Interviewer: The target is a DUF1257 domain-containing protein from Cyanobacteriota, and the binder is a 65-residue minibinder.
Target sequence: MSHLSILPTLFRDPETLAATLEAAGLVPLWGGVLQGFAEESQAVVLRVHLQGGGTLGWRRQPDGSLALVGDLQRLSRSRSLQALLARLTRAYAARSAVKDAQLQFEGTAHGPVHLSFSA
Starting binder sequence: MSKSKHIIEAELYEDEDGNRVMEVTLKYDGKEYIQSSKVKDNKKSEKRAFRRLLQKHLEELEKDL

Backbone model:
């Protein structure tokens, strides 16, 4: 028996997050509902089923960010899950920076080009 | 600082043999990754090269994650 918790993340773009999850060997599923204790449920934009059981999801927040939805008790005591989330955060940041750089370059005029982007 | 930044820099130049070269540098976590490719003098070629070099950088980063 577990209850769902909602934790803030820096993720904002579901497409970039989905690509990040795929690269990490997970299968992103769009939409759906995570079930918690009793009748508790949370609608999510994106979710994944973890090896060994359990589901993580991401819910869009009013500020546009994607909050992590999942079993907080399992998260707090699992070093492998904490490591996975840290890895996803770094991989997402890299993909986001690459996407931003490509978009900015496509809008840049001709000539010698010195571009800096950060994520 | 709780998070490292990705800094991406691009330069277009001609080498000593007259080849047009695109060089893309990714800076992350105190490290610097450099990739380069010869390109044709048109925007289509430059856009494809930039995309490809960025993808190479992303692939290298993912090996280390």
């Amino acid at each position: 028996m577990s209850h769902l918790s909602i934790l803030p993340t820096l993720f904002r773009d579901p497409e970039t997050l989905a690509a990040t999850l795929e690269a990490a060997g997970l299968v992103p599923l769009w939409g759906g509902v995570l079930q918690g204790f009793a009748e508790e449920s949370q609608a999510v934009v994106l979710r994944v089923h973890l090896q060994g059981g359990g589901t993580l999801g991401w819910r869009r927040q009013p500020d546009g960010s994607l909050a992590l939805v999942g079993d907080l008790q399992r998260l707090s005591r699992s070093r492998s899950l904490q490591a996975l989330l840290a890895r996803l955060t770094r991989a997402y940041a890299a993909r986001s920076a690459v996407k931003d750089a490509q978009l900015q370059f496509e809008g840049t005029a001709h000539g010698p080009v010195h571009l800096s982007f950060s994520a | 600082m709780s998070k490292s930044k990705h800094i991406i820099e691009a330069e277009l130049y001609e080498d000593e043999d007259g080849n047009r070269v695109m060089e893309v540098t990714l800076k992350y976590d105190g490290k610097e990754y450099i990739q380069s490719s010869k390109v044709k003098d048109n925007k289509k070629s430059e856009k494809r090269a930039f995309r490809r070099l960025l993808q190479k950088h992303l692939e290298e980063l993912e090996k280390d994650l």
Every structure and every outcome we discuss is a computer prediction, not a measurement. The first design carries one mutation, K5→H, on the binder's first strand. What does K5 do there?

Designer: K5 packs against the target's S118. With histidine, the design ranks level with the parent sequence, which stays as it is. H5 rests on the target's F117 as well as S118, while the binder's K47 loses its contact with F105. Position 5 probably tolerates either side chain because both are polar and can lie along this strand.

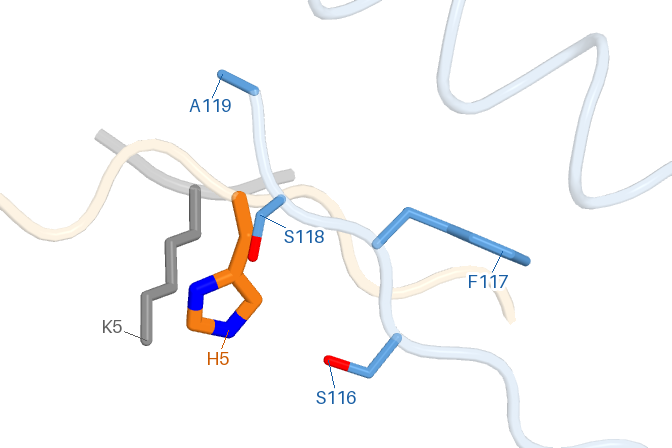
Binder K5→H beside target residues S116, F117, S118 and A119, with the old side chain in gray, the new one in orange and the target in blue. Dashes in these pictures mark polar contacts in a single prediction; a bond that most other predictions lack is treated as absent in the text.

Interviewer: Next is L58→E, on the binder's helix. What is at stake?

Designer: L58 packs on A94 and R95 of the target. The glutamate version ranks lower, so leucine stays. The model finds no reliable placement for E58. A likely reason is that a charged side chain is a poor replacement for a greasy one against A94, and having R95 nearby doesn't make up for it.

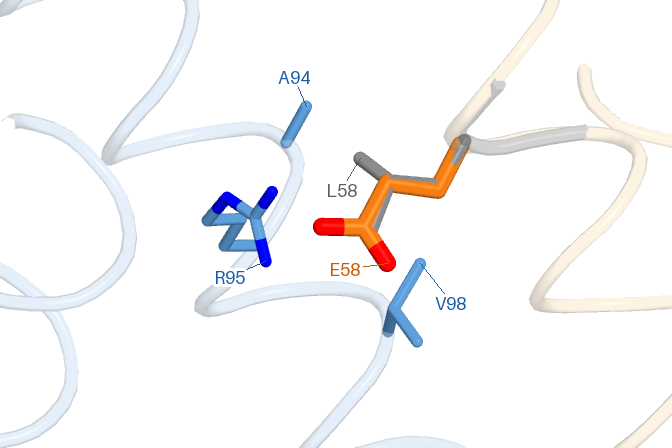
Binder L58→E, laid onto the earlier design's pose, near target residues A94, R95 and V98.

Interviewer: Then I7→Q, back on the first strand. Does I7 contribute much?

Designer: It only grazes the target's S116 and F117. Swapping it for glutamine leaves the ranking essentially unchanged, and the parent sequence is kept. Q7 isn't placed with confidence either. Presumably there is little contact here to lose, so even a change from greasy to polar costs nothing visible.

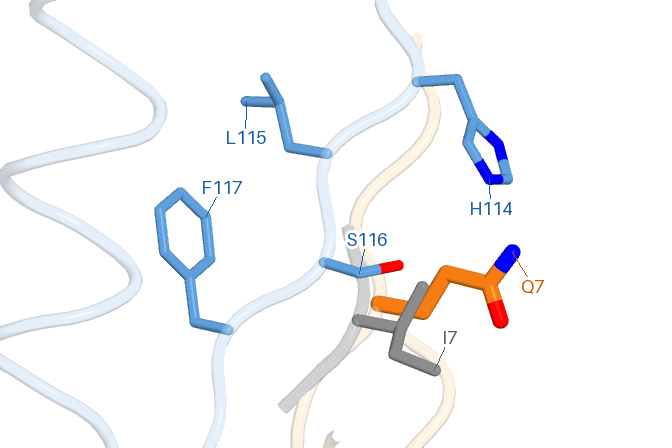
Binder I7→Q near target residues H114, L115, S116 and F117.

Interviewer: The next mutation is H6→F, right beside it. What does H6 touch?

Designer: H6 lies on a patch of target alanines: A93, A94 and A97. The phenylalanine design far outperforms the parent sequence in silico and becomes the new parent. F6 keeps all three alanines and adds a backbone-to-backbone hydrogen bond with S118, although the binder's L54 lets go of Q102. The probable gain is that a large, greasy ring suits an alanine surface better than a more polar one.

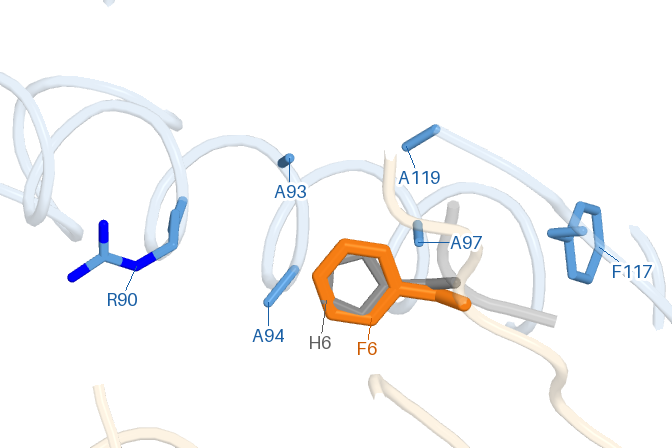
Binder H6→F over target residues R90, A93, A94, A97, F117 and A119.

Interviewer: With F6 in place, R51→I is tried on the helix. What is the arginine doing?

Designer: It makes only light contact with the target's Q102 and E106. Even so, the isoleucine design ranks far lower, and R51 stays. I51 has no dependable position in the model. The likely problem is charge: isoleucine removes a positive group that sits close to the acidic E106.

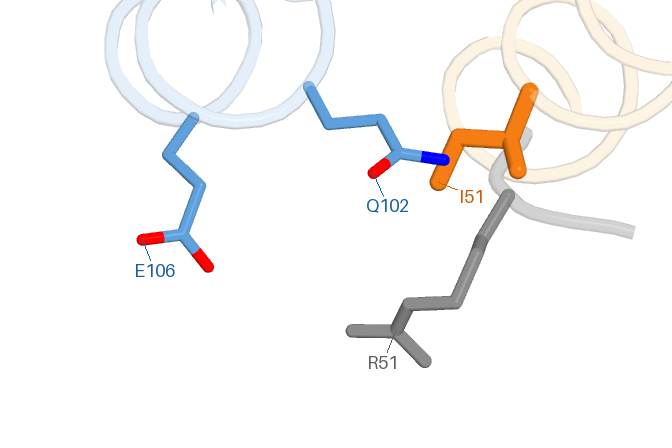
Binder R51→I near target residues Q102 and E106.

Interviewer: And E46→F, also on the helix?

Designer: E46 packs on the target's F105 and hydrogen-bonds to H110. Phenylalanine performs on a par with the parent sequence, so it isn't carried forward. The binder shifts on the target, and F46 covers F105, G107, T108 and A109 without the bond to H110. New backbone pairing appears along the first strand, while K5 loses S118 and I8 loses V98. Greasy contact may simply be standing in for the lost polar one.

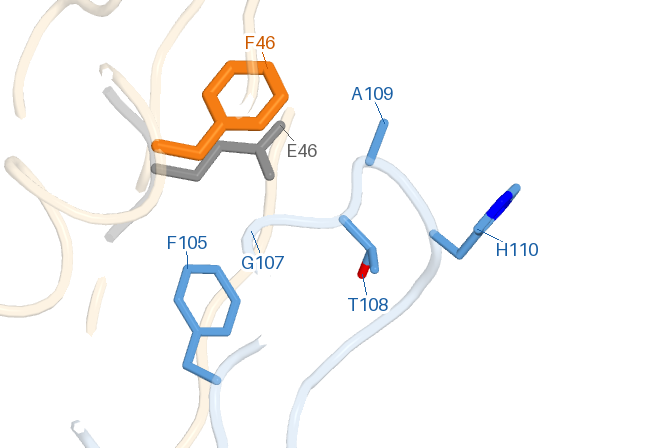
Binder E46→F near target residues F105, G107, T108, A109 and H110.

Interviewer: Now three mutations arrive together: I8→F, D41→H and E62→Y. What do the originals hold?

Designer: I8 packs on A97, V98 and A101 of the target, D41 hydrogen-bonds to H110, and E62 forms a salt bridge with R95. The combination ranks far lower and is dropped. F8 loses V98, H41 finds no lasting partner, and Y62 turns to A23 and A24, giving up the salt bridge. Losing the charge pairs and the fit at V98 could all matter, but nothing here separates them.

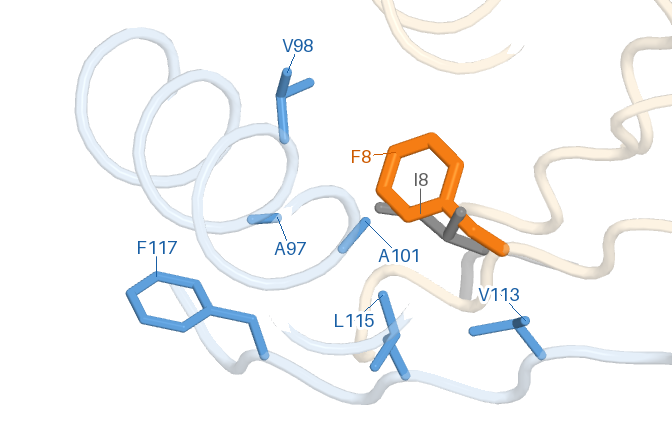
Binder I8→F near target residues A97, V98, A101, V113, L115 and F117.

Interviewer: R20→A moves to the second strand. Is that arginine important?

Designer: On paper it hardly looks so, since it just brushes the target's H110. Yet the alanine design underperforms the parent sequence in silico, and R20 remains. A20 touches nothing consistently. The contacts are too slight to explain the drop.

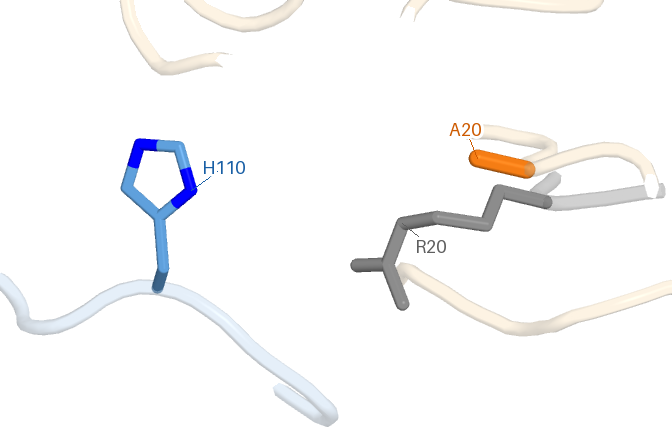
Binder R20→A near target residue H110.

Interviewer: F6→Y adds just a hydroxyl to the ring on the alanine patch. Does it matter?

Designer: F6 sits on A93, A94 and A97 of the target, with its backbone bonded to S118. The tyrosine design ranks far lower, so phenylalanine stays. Y6 keeps the alanines, and its side chain gains a hydrogen bond to the backbone of R90, but K5 loses S118 and L58 loses V98. The added polar group probably costs more in this greasy patch than its new bond returns.

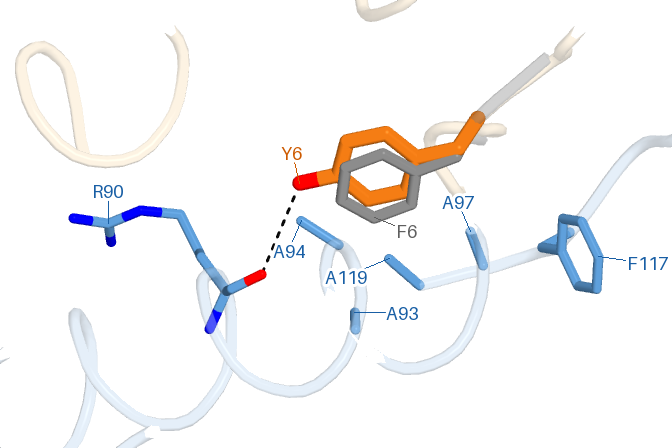
Binder F6→Y over target residues R90, A93, A94, A97, F117 and A119.

Interviewer: K47→I is next, on the helix. What does the lysine face?

Designer: It packs on the target's F105 and E106. Isoleucine ranks higher, and I47 joins F6 in the new parent sequence. The contacts are the same two residues, so the change is one of character: a greasy side chain probably suits the ring of F105 better than a charged one.

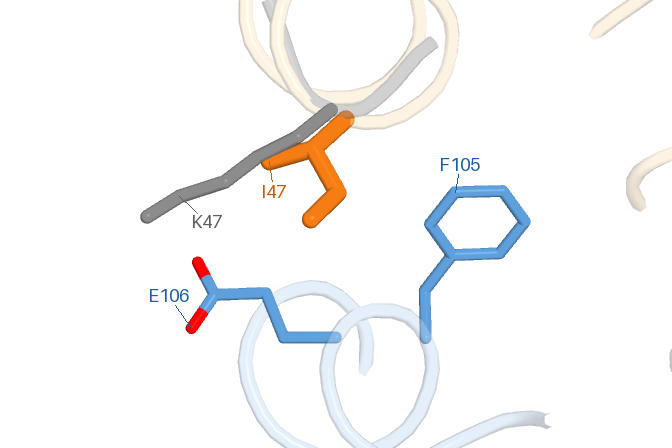
Binder K47→I near target residues F105 and E106.

Interviewer: Another trio follows: L12→Y, R51→K and Q55→N. Where do these start from?

Designer: L12, on the first strand, packs on the target's V113 and pairs with its backbone. R51 packs on Q102 and forms a salt bridge with E106, and Q55 has no stable contact. Together the three rank higher, and all are carried forward. Y12 packs on G111 and P112 and hydrogen-bonds to the backbone of G111, K51 keeps the salt bridge, and N55 bonds to Q102. More polar contact with the charge preserved may explain the gain, but no single mutation can claim it.

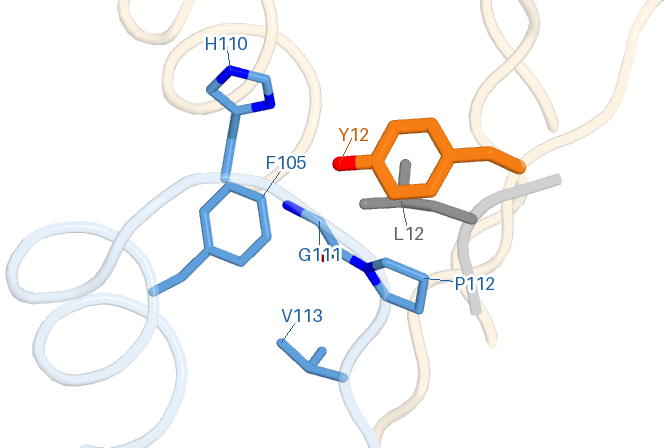
Binder L12→Y near target residues F105, H110, G111, P112 and V113.

Interviewer: On that new parent sequence, F6→A, E46→A and L65→M are made together. What do they replace?

Designer: F6 covers A93, A94, A97 and A119 of the target, E46 packs on F105 and H110 and hydrogen-bonds to H110, and L65 packs on R90 and A91. This design falls far below the parent sequence, which is kept. None of the three new side chains is placed reliably. Two of them are much smaller than what they replace, so lost contact is a fair guess, though the blame can't be divided.

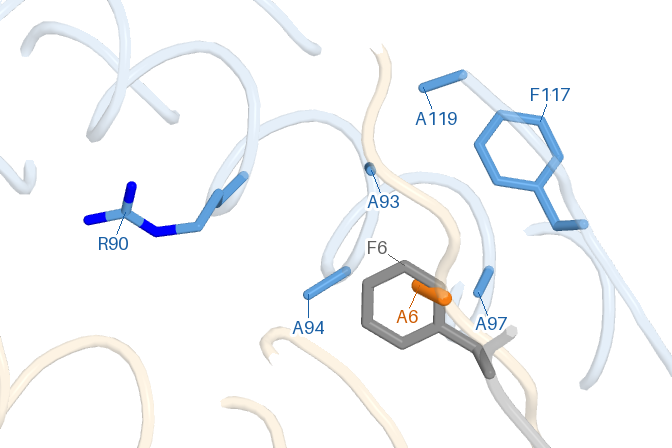
Binder F6→A near target residues R90, A93, A94, A97, F117 and A119.

Interviewer: Then K5→H returns, joined by Y12→L and L58→A. What is in place beforehand?

Designer: K5 lightly touches S116, F117 and A119 of the target. Y12 packs on G111 and P112 and bonds to the backbone of G111, while L58 packs on A94, R95 and V98. The trio ranks far lower and goes no further. H5 bonds to S116, but L12 keeps only G111 and A58 scarcely reaches V98. Lost side-chain contact at 12 and 58 is the likelier cause, since K5→H alone was neutral in an earlier parent.

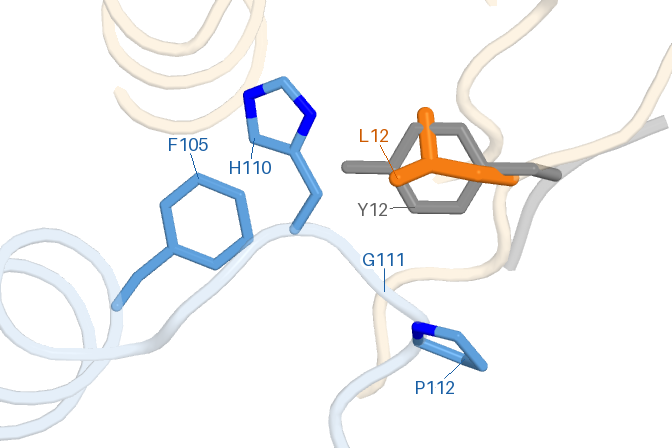
Binder Y12→L near target residues F105, H110, G111 and P112.

Interviewer: F6→Y gets a second test, now in the newer parent. Has the setting changed?

Designer: F6 now touches A119 as well as the three alanines, and its backbone bonds to F117. Tyrosine again ranks lower, though by less than before, and F6 stays. Y6 bonds to the backbone of R90 and packs on F117, but loses A119. The same explanation fits: a polar group is probably unwelcome in a greasy patch.

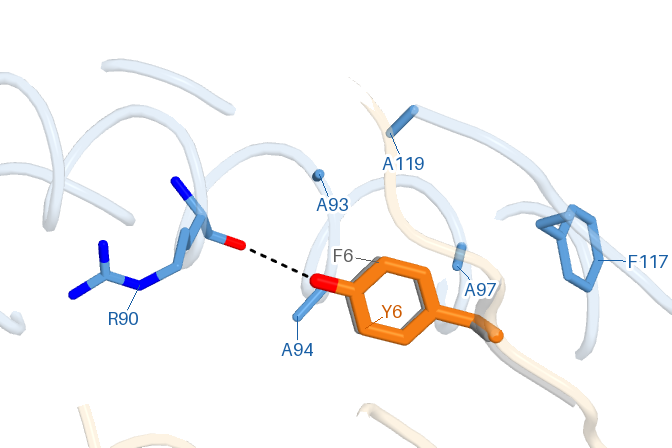
Binder F6→Y in the newer parent, over target residues R90, A93, A94, A97, F117 and A119.

Interviewer: What about D41→A, in a binder loop?

Designer: In this parent, D41 has no steady contact with the target, and neither does A41. The two designs rank about equally, and aspartate is retained. With no contact to lose, a neutral result is unsurprising.

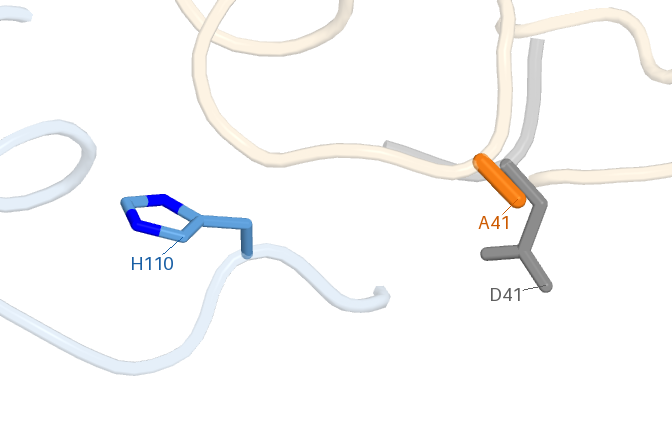
Binder D41→A near target residue H110.

Interviewer: E46→D, L54→H and L65→R come as a set. What do they disturb?

Designer: E46 packs on F105 and H110 of the target and bonds to H110, L54 packs on V98, and L65 packs on R90 and A91. The set ranks far lower and is rejected. No new side chain has a trustworthy position. Putting polar or charged groups where two leucines sat may be harmful, especially an arginine beside R90, but the three effects can't be separated.

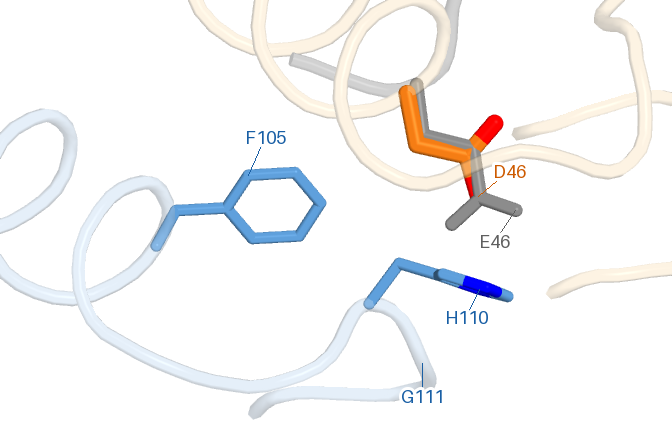
Binder E46→D, laid onto the earlier design's pose, near target residues F105, H110 and G111.

Interviewer: F50→I trades one greasy residue for another on the helix. Is that a fair swap?

Designer: F50 spans A101, Q102 and F105 of the target. Isoleucine ranks far lower, so the ring stays. I50 holds only F105, and M22 and L58 lose contacts too, despite new ones from K3, D41 and K43. Isoleucine is probably too small to cover what the aromatic ring covers.

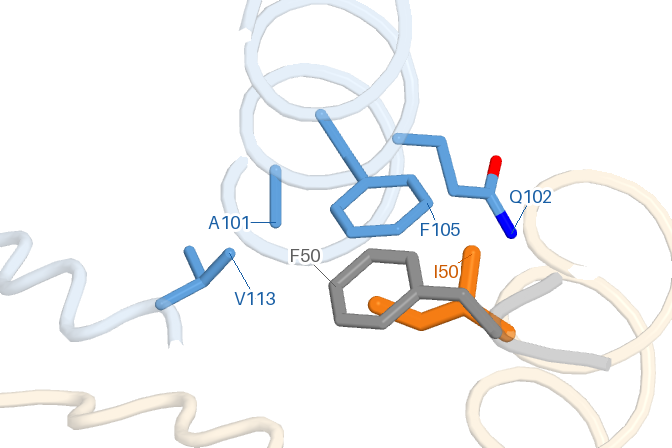
Binder F50→I near target residues A101, Q102, F105 and V113.

Interviewer: And A10→L, on the first strand?

Designer: A10 pairs backbone to backbone with the target's V113. Leucine sends the design far down the ranking, and alanine is kept. L10 packs on F105, but the pairing with V113 is gone, and F6, I8 and Y12 each lose a contact. The extra bulk probably disrupts the strand's fit.

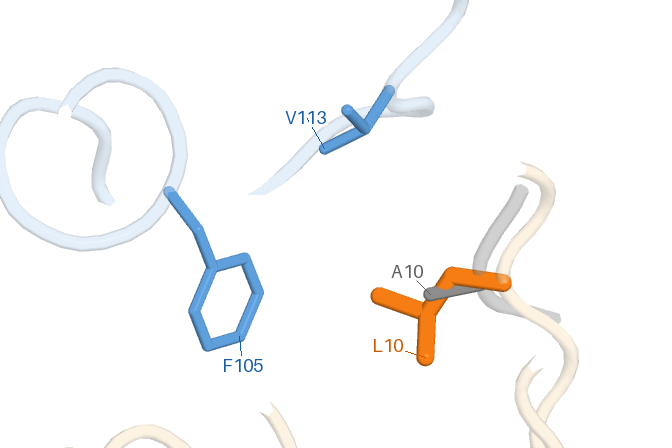
Binder A10→L near target residues F105 and V113.

Interviewer: Which design stands at the end?

Designer: The one carrying H6→F, K47→I, L12→Y, R51→K and Q55→N. It ranks far higher than the starting sequence, with a confidently predicted interface.
Final binder sequence: MSKSKFIIEAEYYEDEDGNRVMEVTLKYDGKEYIQSSKVKDNKKSEIRAFKRLLNKHLEELEKDL

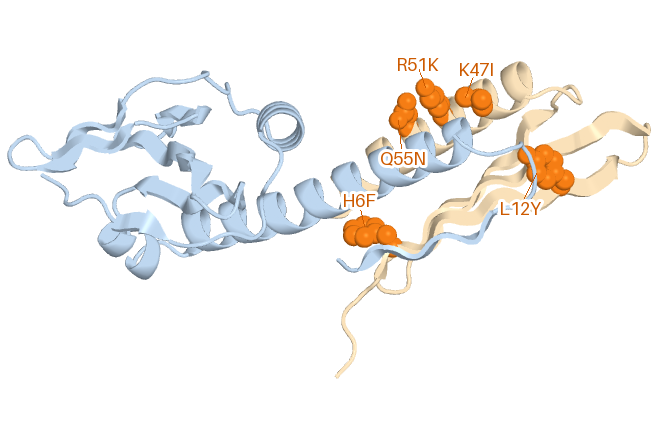
The whole complex, with the target in pale blue, the binder in pale orange and the side chains that differ from the start as orange spheres.

Interviewer: So what does this target want from a binder?

Designer: The predictions favor greasy side chains at the core. Position 6 wants phenylalanine on A93, A94 and A97, without tyrosine's hydroxyl. Position 50 wants a full aromatic ring across A101, Q102 and F105, position 47 does better with isoleucine than lysine against F105, and position 58 favors leucine over glutamate near A94.

Around that core, position 51 should keep a positive charge near E106: isoleucine fails there, while lysine succeeds, albeit in company. Position 10 should stay small so the strand can pair with V113. Tyrosine at 12 and asparagine at 55 look useful, but were never tested alone. Arginine at 20 is worth keeping, for reasons the contacts don't show.

Positions 5, 7 and 41 are forgiving in the single swaps tried, and 46 accepts phenylalanine as readily as glutamate. Changes at 8, 54, 62 and 65 appear only in groups that rank far lower, so caution is sensible there, not certainty. Above all, avoid polar groups on the alanine patch, lost charge beside E106 and added bulk on the pairing strand.